User: The target is a PTS EIIA type-2 domain-containing protein.

Target sequence: MQIDILEYLDKRDILFKIKGKGKKSVITFFVDHLISTKKVDKKYRKEIIKSLLQREEMGSTAIGGGVALPHARLESVKKVVLCLGISPQGINFDSLDGEPVYIIALLLSHHKEAGLHLKILALLARILKDKYFVQRLKEVSQQEEVISLLRRQQSLVE

Starting minibinder: MKKILKKAEKLLDKATDYLDDGDNKKALKYIKKMAKLIKSNGYEKKDDFFELVVAINVANIIIAQ

Structure prediction before any mutation:
């Protein structure tokens, strides 16, 4: 199945000013943003945050190189939702390797879309493993620039 | 190494098809075959296989939920 990451990423969900001083507060910030852009319903806020944190407890979603991929599947999430955070200063994500996190790609999916969820995460991991691409992401400040970089990087790994 | 990569990708495709069908038992079968193929060739830490190793880890979490 061919995956286009840009089908799942609204430019309004590309974040450059990320608030939080630890894993829970950062995840909470992302979920609150997705509520504000109507990607998730506020009545499921606690459930979604809990599921993301439970996933982190099963093993860090940090993939090295300053990148983390927090993710969860829930009945309450009707469509795949991707939220991308970029912080060149570093995000305190409480990673076990002691390395700051500069890029967070948070993925929420419907419970029944397990195959799609897996393929999106795997492709994201491949795209974000490229240290030169990550460095370029840290240097831009406009959502449109991020989309252009993602489009190009995705075509290079396919 | 390229031949093993293509074989592992085919196993992943089968596993994701079964995950989409809700057949976690068959999905796990192919995830285990994929993991064994990568491990038996010593490729767990090779960059070319990084995506597939992530996919194995994610799939095991999905199936366990």
């Amino acid at each position: 199945m061919q995956i286009d990451i840009l089908e799942y990423l609204d430019k309004r969900d590309i974040l450059f000013k990320i608030k939080g001083k630890g894993k829970k507060s950062v995840i909470t910030f992302f979920v609150d943003h997705l509520i504000s852009t109507k990607k998730v319903d506020k009545k499921y806020r606690k459930e979604i945050i809990k599921s993301l944190l439970q996933r982190e407890e099963m093993g860090s979603t940090a993939i090295g190189g300053g990148v983390a991929l927090p993710h969860a599947r829930l009945e309450s999430v009707k469509k795949v939702v991707l939220c991308l955070g970029i912080s060149p200063q570093g995000i305190n994500f409480d990673s076990l390797d002691g390395e700051p996190v500069y890029i967070i790609a948070l993925l929420l999916s419907h419970h029944k879309e397990a195959g799609l969820h897996l393929k999106i995460l795997a492709l994201l991991a491949r795209i974000l493993k490229d240290k030169y691409f990550v460095q370029r992401l840290k240097e831009v400040s406009q959502q449109e620039e991020v989309i252009s970089l993602l489009r190009r990087q995705q075509s290079l790994v396919e | 190494m390229k031949k093993i990569l293509k074989k592992a990708e085919k196993l992943l495709d089968k596993a994701t098809d079964y995950l989409d069908d809700g057949d976690n038992k068959k999905a796990l079968k192919y995830i285990k075959k994929m993991a064994k193929l990568i491990k038996s060739n010593g490729y767990e830490k090779k960059d070319d296989f990084f995506e597939l190793v992530v996919a194995i880890n994610v799939a095991n979490i999905i199936i366990a939920q």

Model: All structures and outcomes here are computed rather than measured, with effects judged by comparing predicted interfaces.

User: Would A55L make a stronger or a weaker candidate for binding?

Model: Neither; it is predicted to be equivalent. On the binder's third helix, Ala55 touches target Leu118, whereas leucine reaches target Leu121 and Ala122. The pose shifts, and gains and losses elsewhere may cancel. The starting sequence remains the working design.

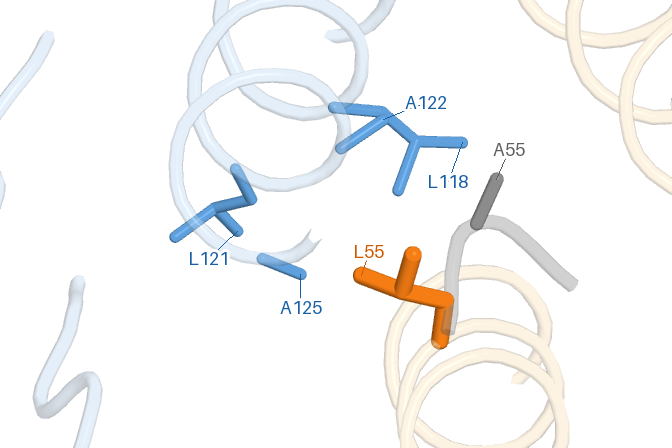
A55L beside target Leu118, Leu121 and Ala122, with the old side chain gray, the new one orange and target residues blue. Here and below, any dashes link polar atoms that lie close in one sampled model; the description keeps to bonds found in a majority of the models.

User: What is the expected outcome of V58I?

Model: Likely much improved, so it enters the working design. This third-helix position rests against target Leu118 and Leu121 before and after, and isoleucine's extra carbon may fill that hydrophobic patch better. Binder Asp47 also gains salt bridges to target Arg126 and Lys129.

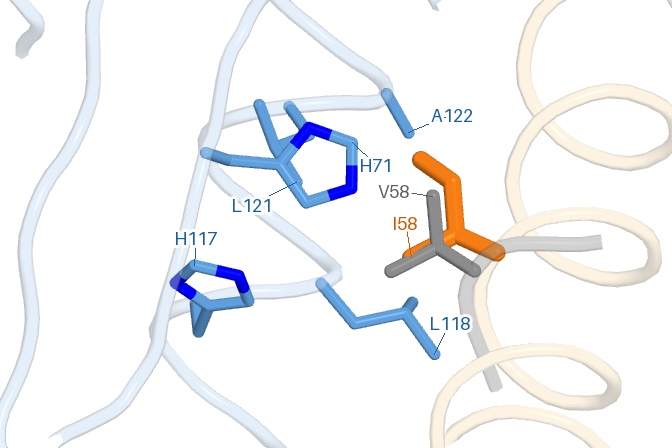
V58I among target His71, Leu118 and Leu121.

User: Claim: F50D+A59I binds better than the working design. Agree or disagree?

Model: Disagree; predicted binding is far worse, with no reliable placement of the binder. Its Phe50 normally lies against target Ala125, Arg126 and Lys129, while its Ala59 grazes target Leu118. Losing the ring or crowding that leucine could be responsible.

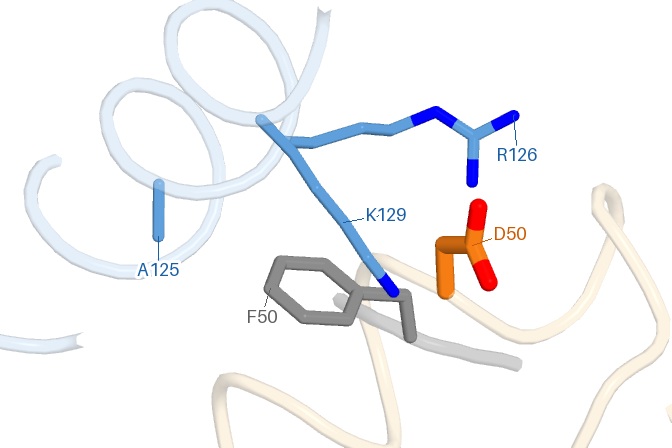
F50D near target Ala125, Arg126 and Lys129.

User: Does T16N+V54F strengthen binding?

Model: No, modelled binding gets weaker. On the binder's first helix, Asn16 keeps threonine's contacts with target Gly115 and Lys119 and adds Leu118. Binder Phe54 keeps target Ala125 but trades Ala122 for Ile63, Leu69 and Leu121. Binder Asp47 loses its salt bridges, which may outweigh the added packing.

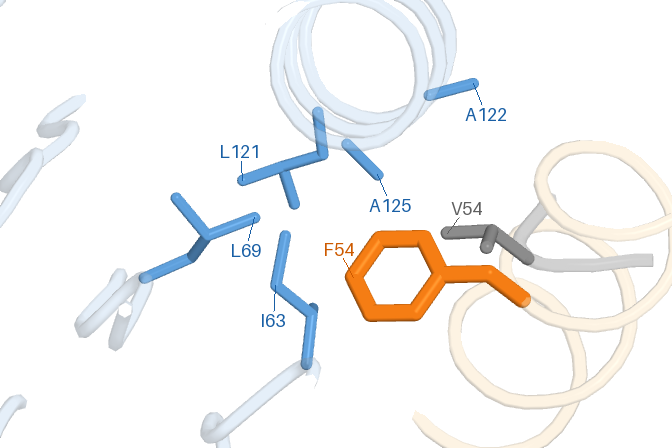
V54F among target Ile63, Leu69, Leu121 and Ala125.

User: With D20E+E51Y, would you call the binder stronger or weaker?

Model: Much stronger, by prediction, and both changes join the working design. Binder Asp20 hydrogen-bonds to the target backbone at Ala114 and Gly115; the longer Glu20 reaches Gly115 and Leu116, where backbone amides plausibly suit its carboxylate. Binder Tyr51 keeps target Ala122 and Arg126 and exchanges Leu123 for Ala125, offering a broad ring for packing. Either change could drive the gain.

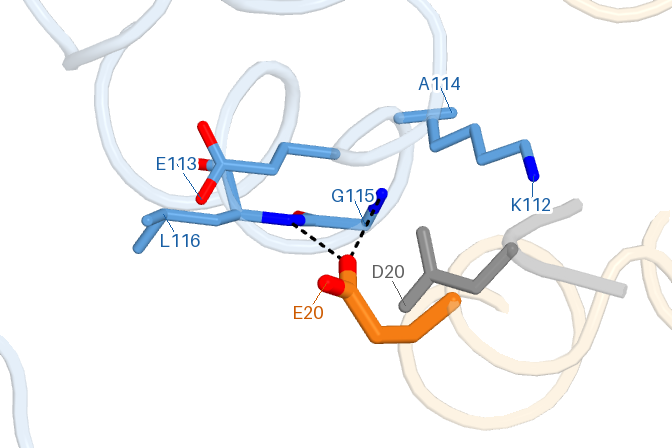
D20E beside target Ala114, Gly115 and Leu116.

User: Is the binder improved by T16A+Y43A+I61R?

Model: It appears not; the prediction hardly moves, so the working design stands. Binder Ala16 loses threonine's contact with target Leu118, and binder loop position 43 has no lasting contact either way. Binder Arg61, like isoleucine, lies against target Arg55 and Met58, but brings two positive charges close together.

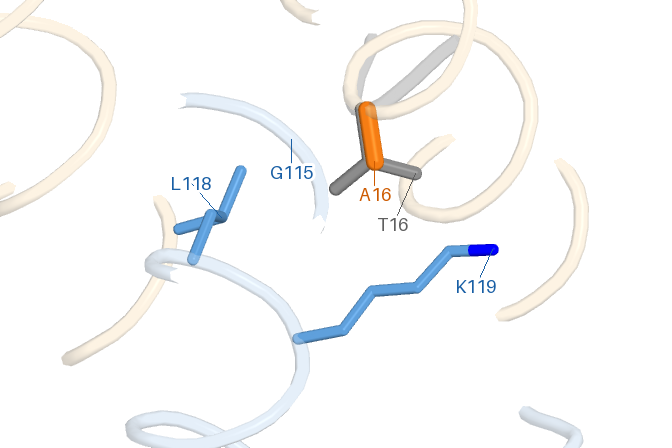
T16A near target Gly115, Leu118 and Lys119.

User: Would E9M+F50Y+A55Y be a stronger or a weaker candidate?

Model: Far weaker, the prediction suggests, and no trustworthy pose emerges. Methionine cannot keep binder Glu9's salt bridge to target Arg126. Tyrosine adds a hydroxyl where binder Phe50 meets target Ile63 and Lys129, and considerable bulk where binder Ala55 skims target Leu118 and Ala122. Any of these might disrupt the fit.

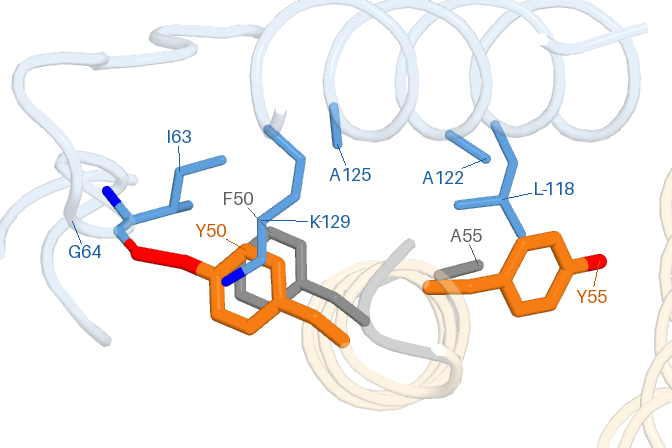
F50Y+A55Y with target Ile63, Leu118, Ala122 and Lys129.

User: What outcome is expected for K3R+I61R?

Model: Likely impaired. Binder position 3 makes no steady contact either way. Binder Arg61 retains target Arg55 and Met58 and adds a hydrogen bond to the latter's backbone. Repulsion from target Arg55 may contribute, but the earlier round containing I61R comes out level, so the contacts don't fully explain this.

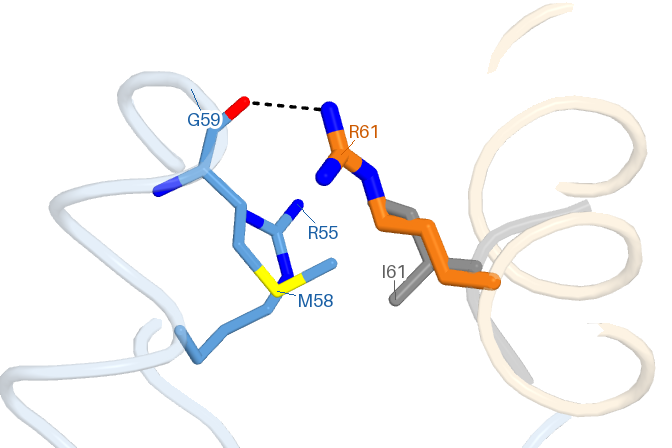
I61R beside target Arg55, Met58 and Gly59.

User: Claim: T16L+Y51Q beats the working design. Agree or disagree?

Model: Disagree; it is computed to bind far worse. Binder Leu16 keeps threonine's partners, while binder Gln51 loses target Ala125 and picks up Met1. Binder Leu19 also leaves target Leu118, and binder Phe50 leaves target Ile63. Losing the tyrosine ring is a plausible cause, though not an isolated one.

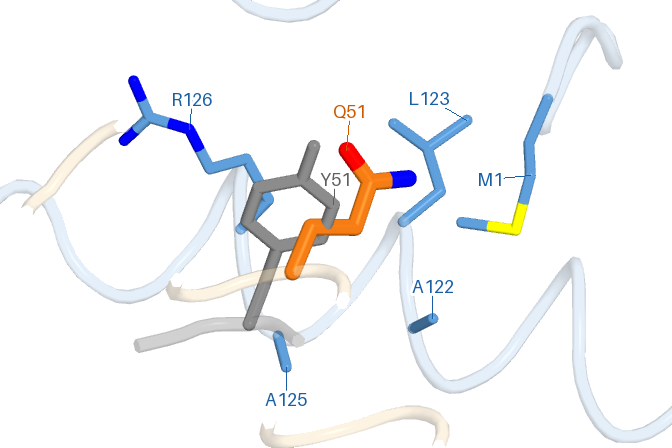
Y51Q near target Met1, Ala122, Ala125 and Arg126.

User: Does E9Y+L19A+E20S strengthen binding?

Model: No, predicted binding falls sharply and the pose becomes uncertain. The changes remove the first-helix side chains that bridge to target Arg126, cover target Ala114 and Leu118, and hydrogen-bond to the target backbone at Gly115 and Leu116. Alanine and serine are probably too short to substitute.

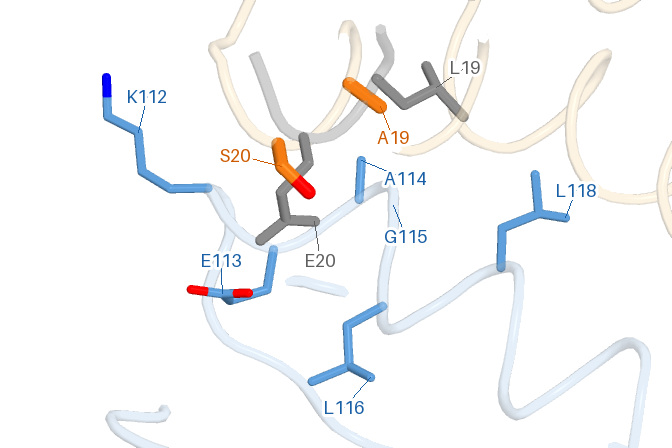
L19A+E20S beside target Ala114, Gly115, Leu116 and Leu118.

User: If E20Y+N41Y were made, would the binder be stronger or weaker?

Model: Much weaker, as modelled. Binder Tyr20 touches target Met1, Gly115 and Leu116 but lacks glutamate's backbone hydrogen bonds. Position 41, on the binder's second helix, never settles against the target, making the missing carboxylate the likelier explanation.

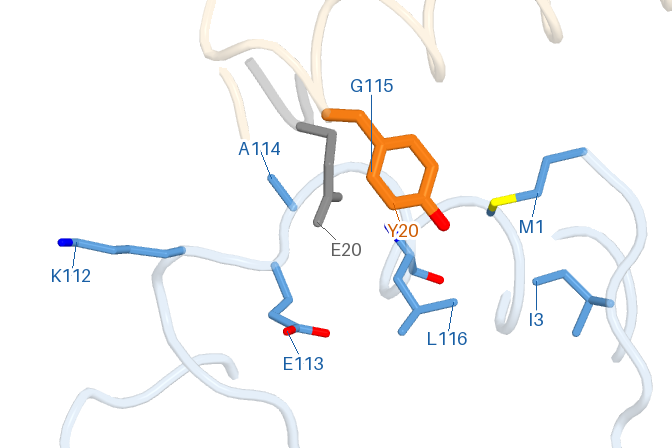
E20Y near target Met1, Gly115 and Leu116.

User: Is the binder improved by A55Y+A59L+I62M?

Model: It appears not; predicted binding worsens greatly, without a dependable pose. Binder Ala55, Ala59 and Ile62 all border target Leu118, with the isoleucine also brushing target Arg73, Ala114 and His117. Enlarging both alanines may leave that leucine too little room.

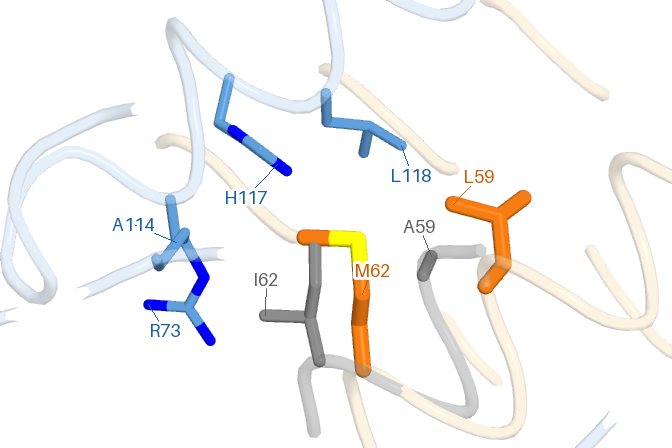
A59L+I62M with target Arg73, Ala114, His117 and Leu118.

User: Would T16D+E20Y+I62D be a stronger or a weaker candidate?

Model: Far weaker, according to the prediction. Binder Asp16 loses target Leu118, and binder Tyr20 makes no stable contact where glutamate holds the target backbone. Binder Asp62 replaces light contacts with a salt bridge to target Arg55 and a hydrogen bond to target His71, apparently too little compensation.

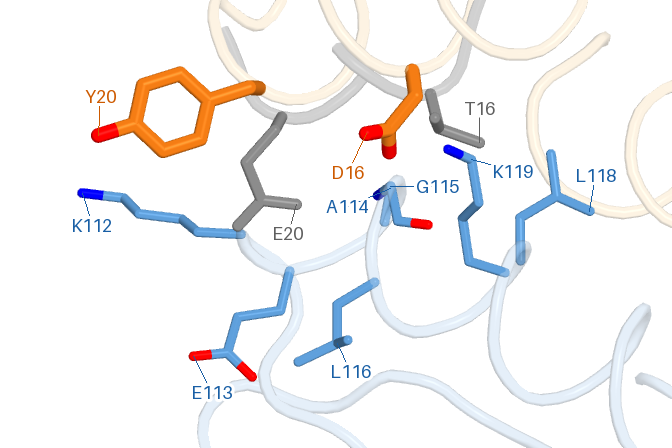
T16D+E20Y near target Gly115, Leu116, Leu118 and Lys119.

User: What is expected of L19N+E20M+A59I relative to the working design?

Model: Likely severely impaired, and the binder cannot be placed with confidence. Asparagine puts a polar group where binder Leu19 covers target Ala114 and Leu118, methionine lacks binder Glu20's hydrogen-bonding carboxylate, and binder Ile59 may crowd target Leu118. Their effects cannot be separated.

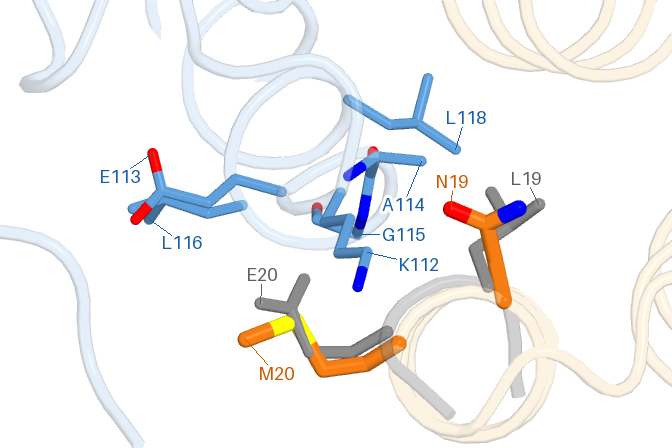
L19N+E20M laid onto the working design's pose, beside target Ala114, Gly115, Leu116 and Leu118.

User: Claim: T16A+D21K+F50H binds better than the working design. Agree or disagree?

Model: Agree, it is predicted to bind better, and all three changes carry forward. Binder His50 preserves phenylalanine's packing against target Ile63 and Lys129 and adds a hydrogen bond to that isoleucine's backbone. Binder Ala16 keeps target Gly115 and Lys119 but releases Leu118, while binder position 21 has no persistent contact either way. The new bond may explain the gain, but F50H is never tried alone.

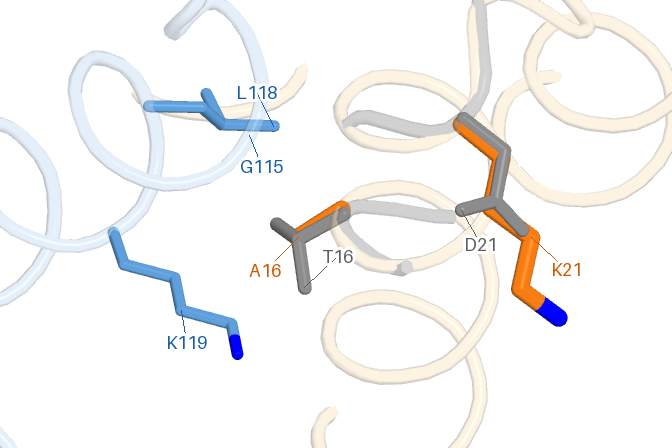
T16A+D21K with target Gly115, Leu118 and Lys119.

User: Does D13K+D47I strengthen binding?

Model: No, computed binding gets much weaker. Binder position 13 only grazes target Met1 before and after. Binder Ile47 loses aspartate's salt bridge to target Lys129, and binder His50 stops packing against target Ile63. Removing two negative charges and adding a positive one may also suit this lysine- and arginine-bearing surface poorly.

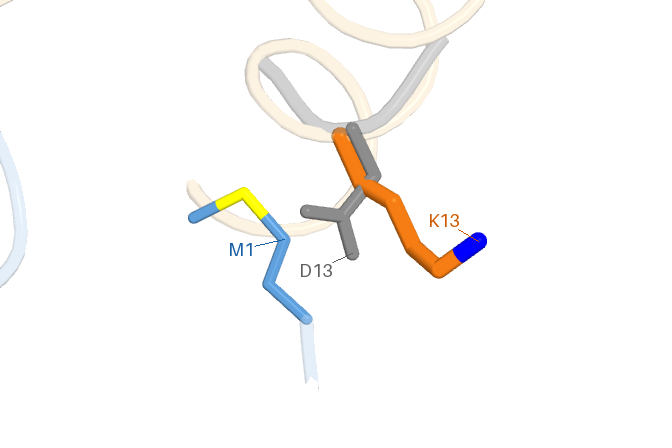
D13K near target Met1.

User: Which design is best overall, and what does this target want?

Model: The best carries T16A+D20E+D21K+F50H+E51Y+V58I and is predicted to bind far better than the start, with a confidently modelled interface.

Its sequence: MKKILKKAEKLLDKAADYLEKGDNKKALKYIKKMAKLIKSNGYEKKDDFHYLVVAINIANIIIAQ

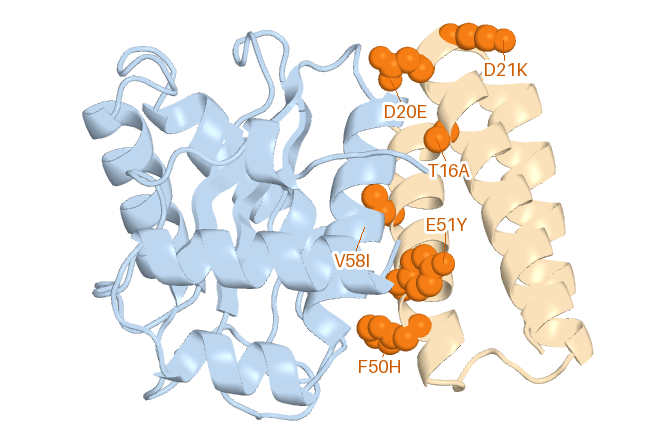
The final complex, with the target pale blue, the binder pale orange and side chains that differ from the start as orange spheres.

The predictions favor a hydrophobic center around target Leu118 and Leu121. Binder Ile58 touches both and is the only gain traced to a single change. Binder Leu12, Leu19 and Ala59 help enclose target Leu118, binder Val54 meets target Ile63 and Ala125, and binder Ile61 lies against target Arg55 and Met58.

Around that center, on the evidence of combined changes, they favor carboxylates and rings. Binder Glu20 holds the target backbone at Gly115 and Leu116, while binder Glu9 and Asp47 pair with target Arg126 and Lys129, respectively. Binder Tyr51 covers target Ala125 and Arg126, and binder His50 both packs and hydrogen-bonds at target Ile63.

They disfavor combinations that strip those carboxylates, replace binder Leu19 with something small or polar, enlarge binder Ala59 or Val54, or put tyrosine at binder position 55, where leucine is tolerated. Extra contacts alone do not ensure better predicted binding when existing salt bridges or backbone hydrogen bonds are lost.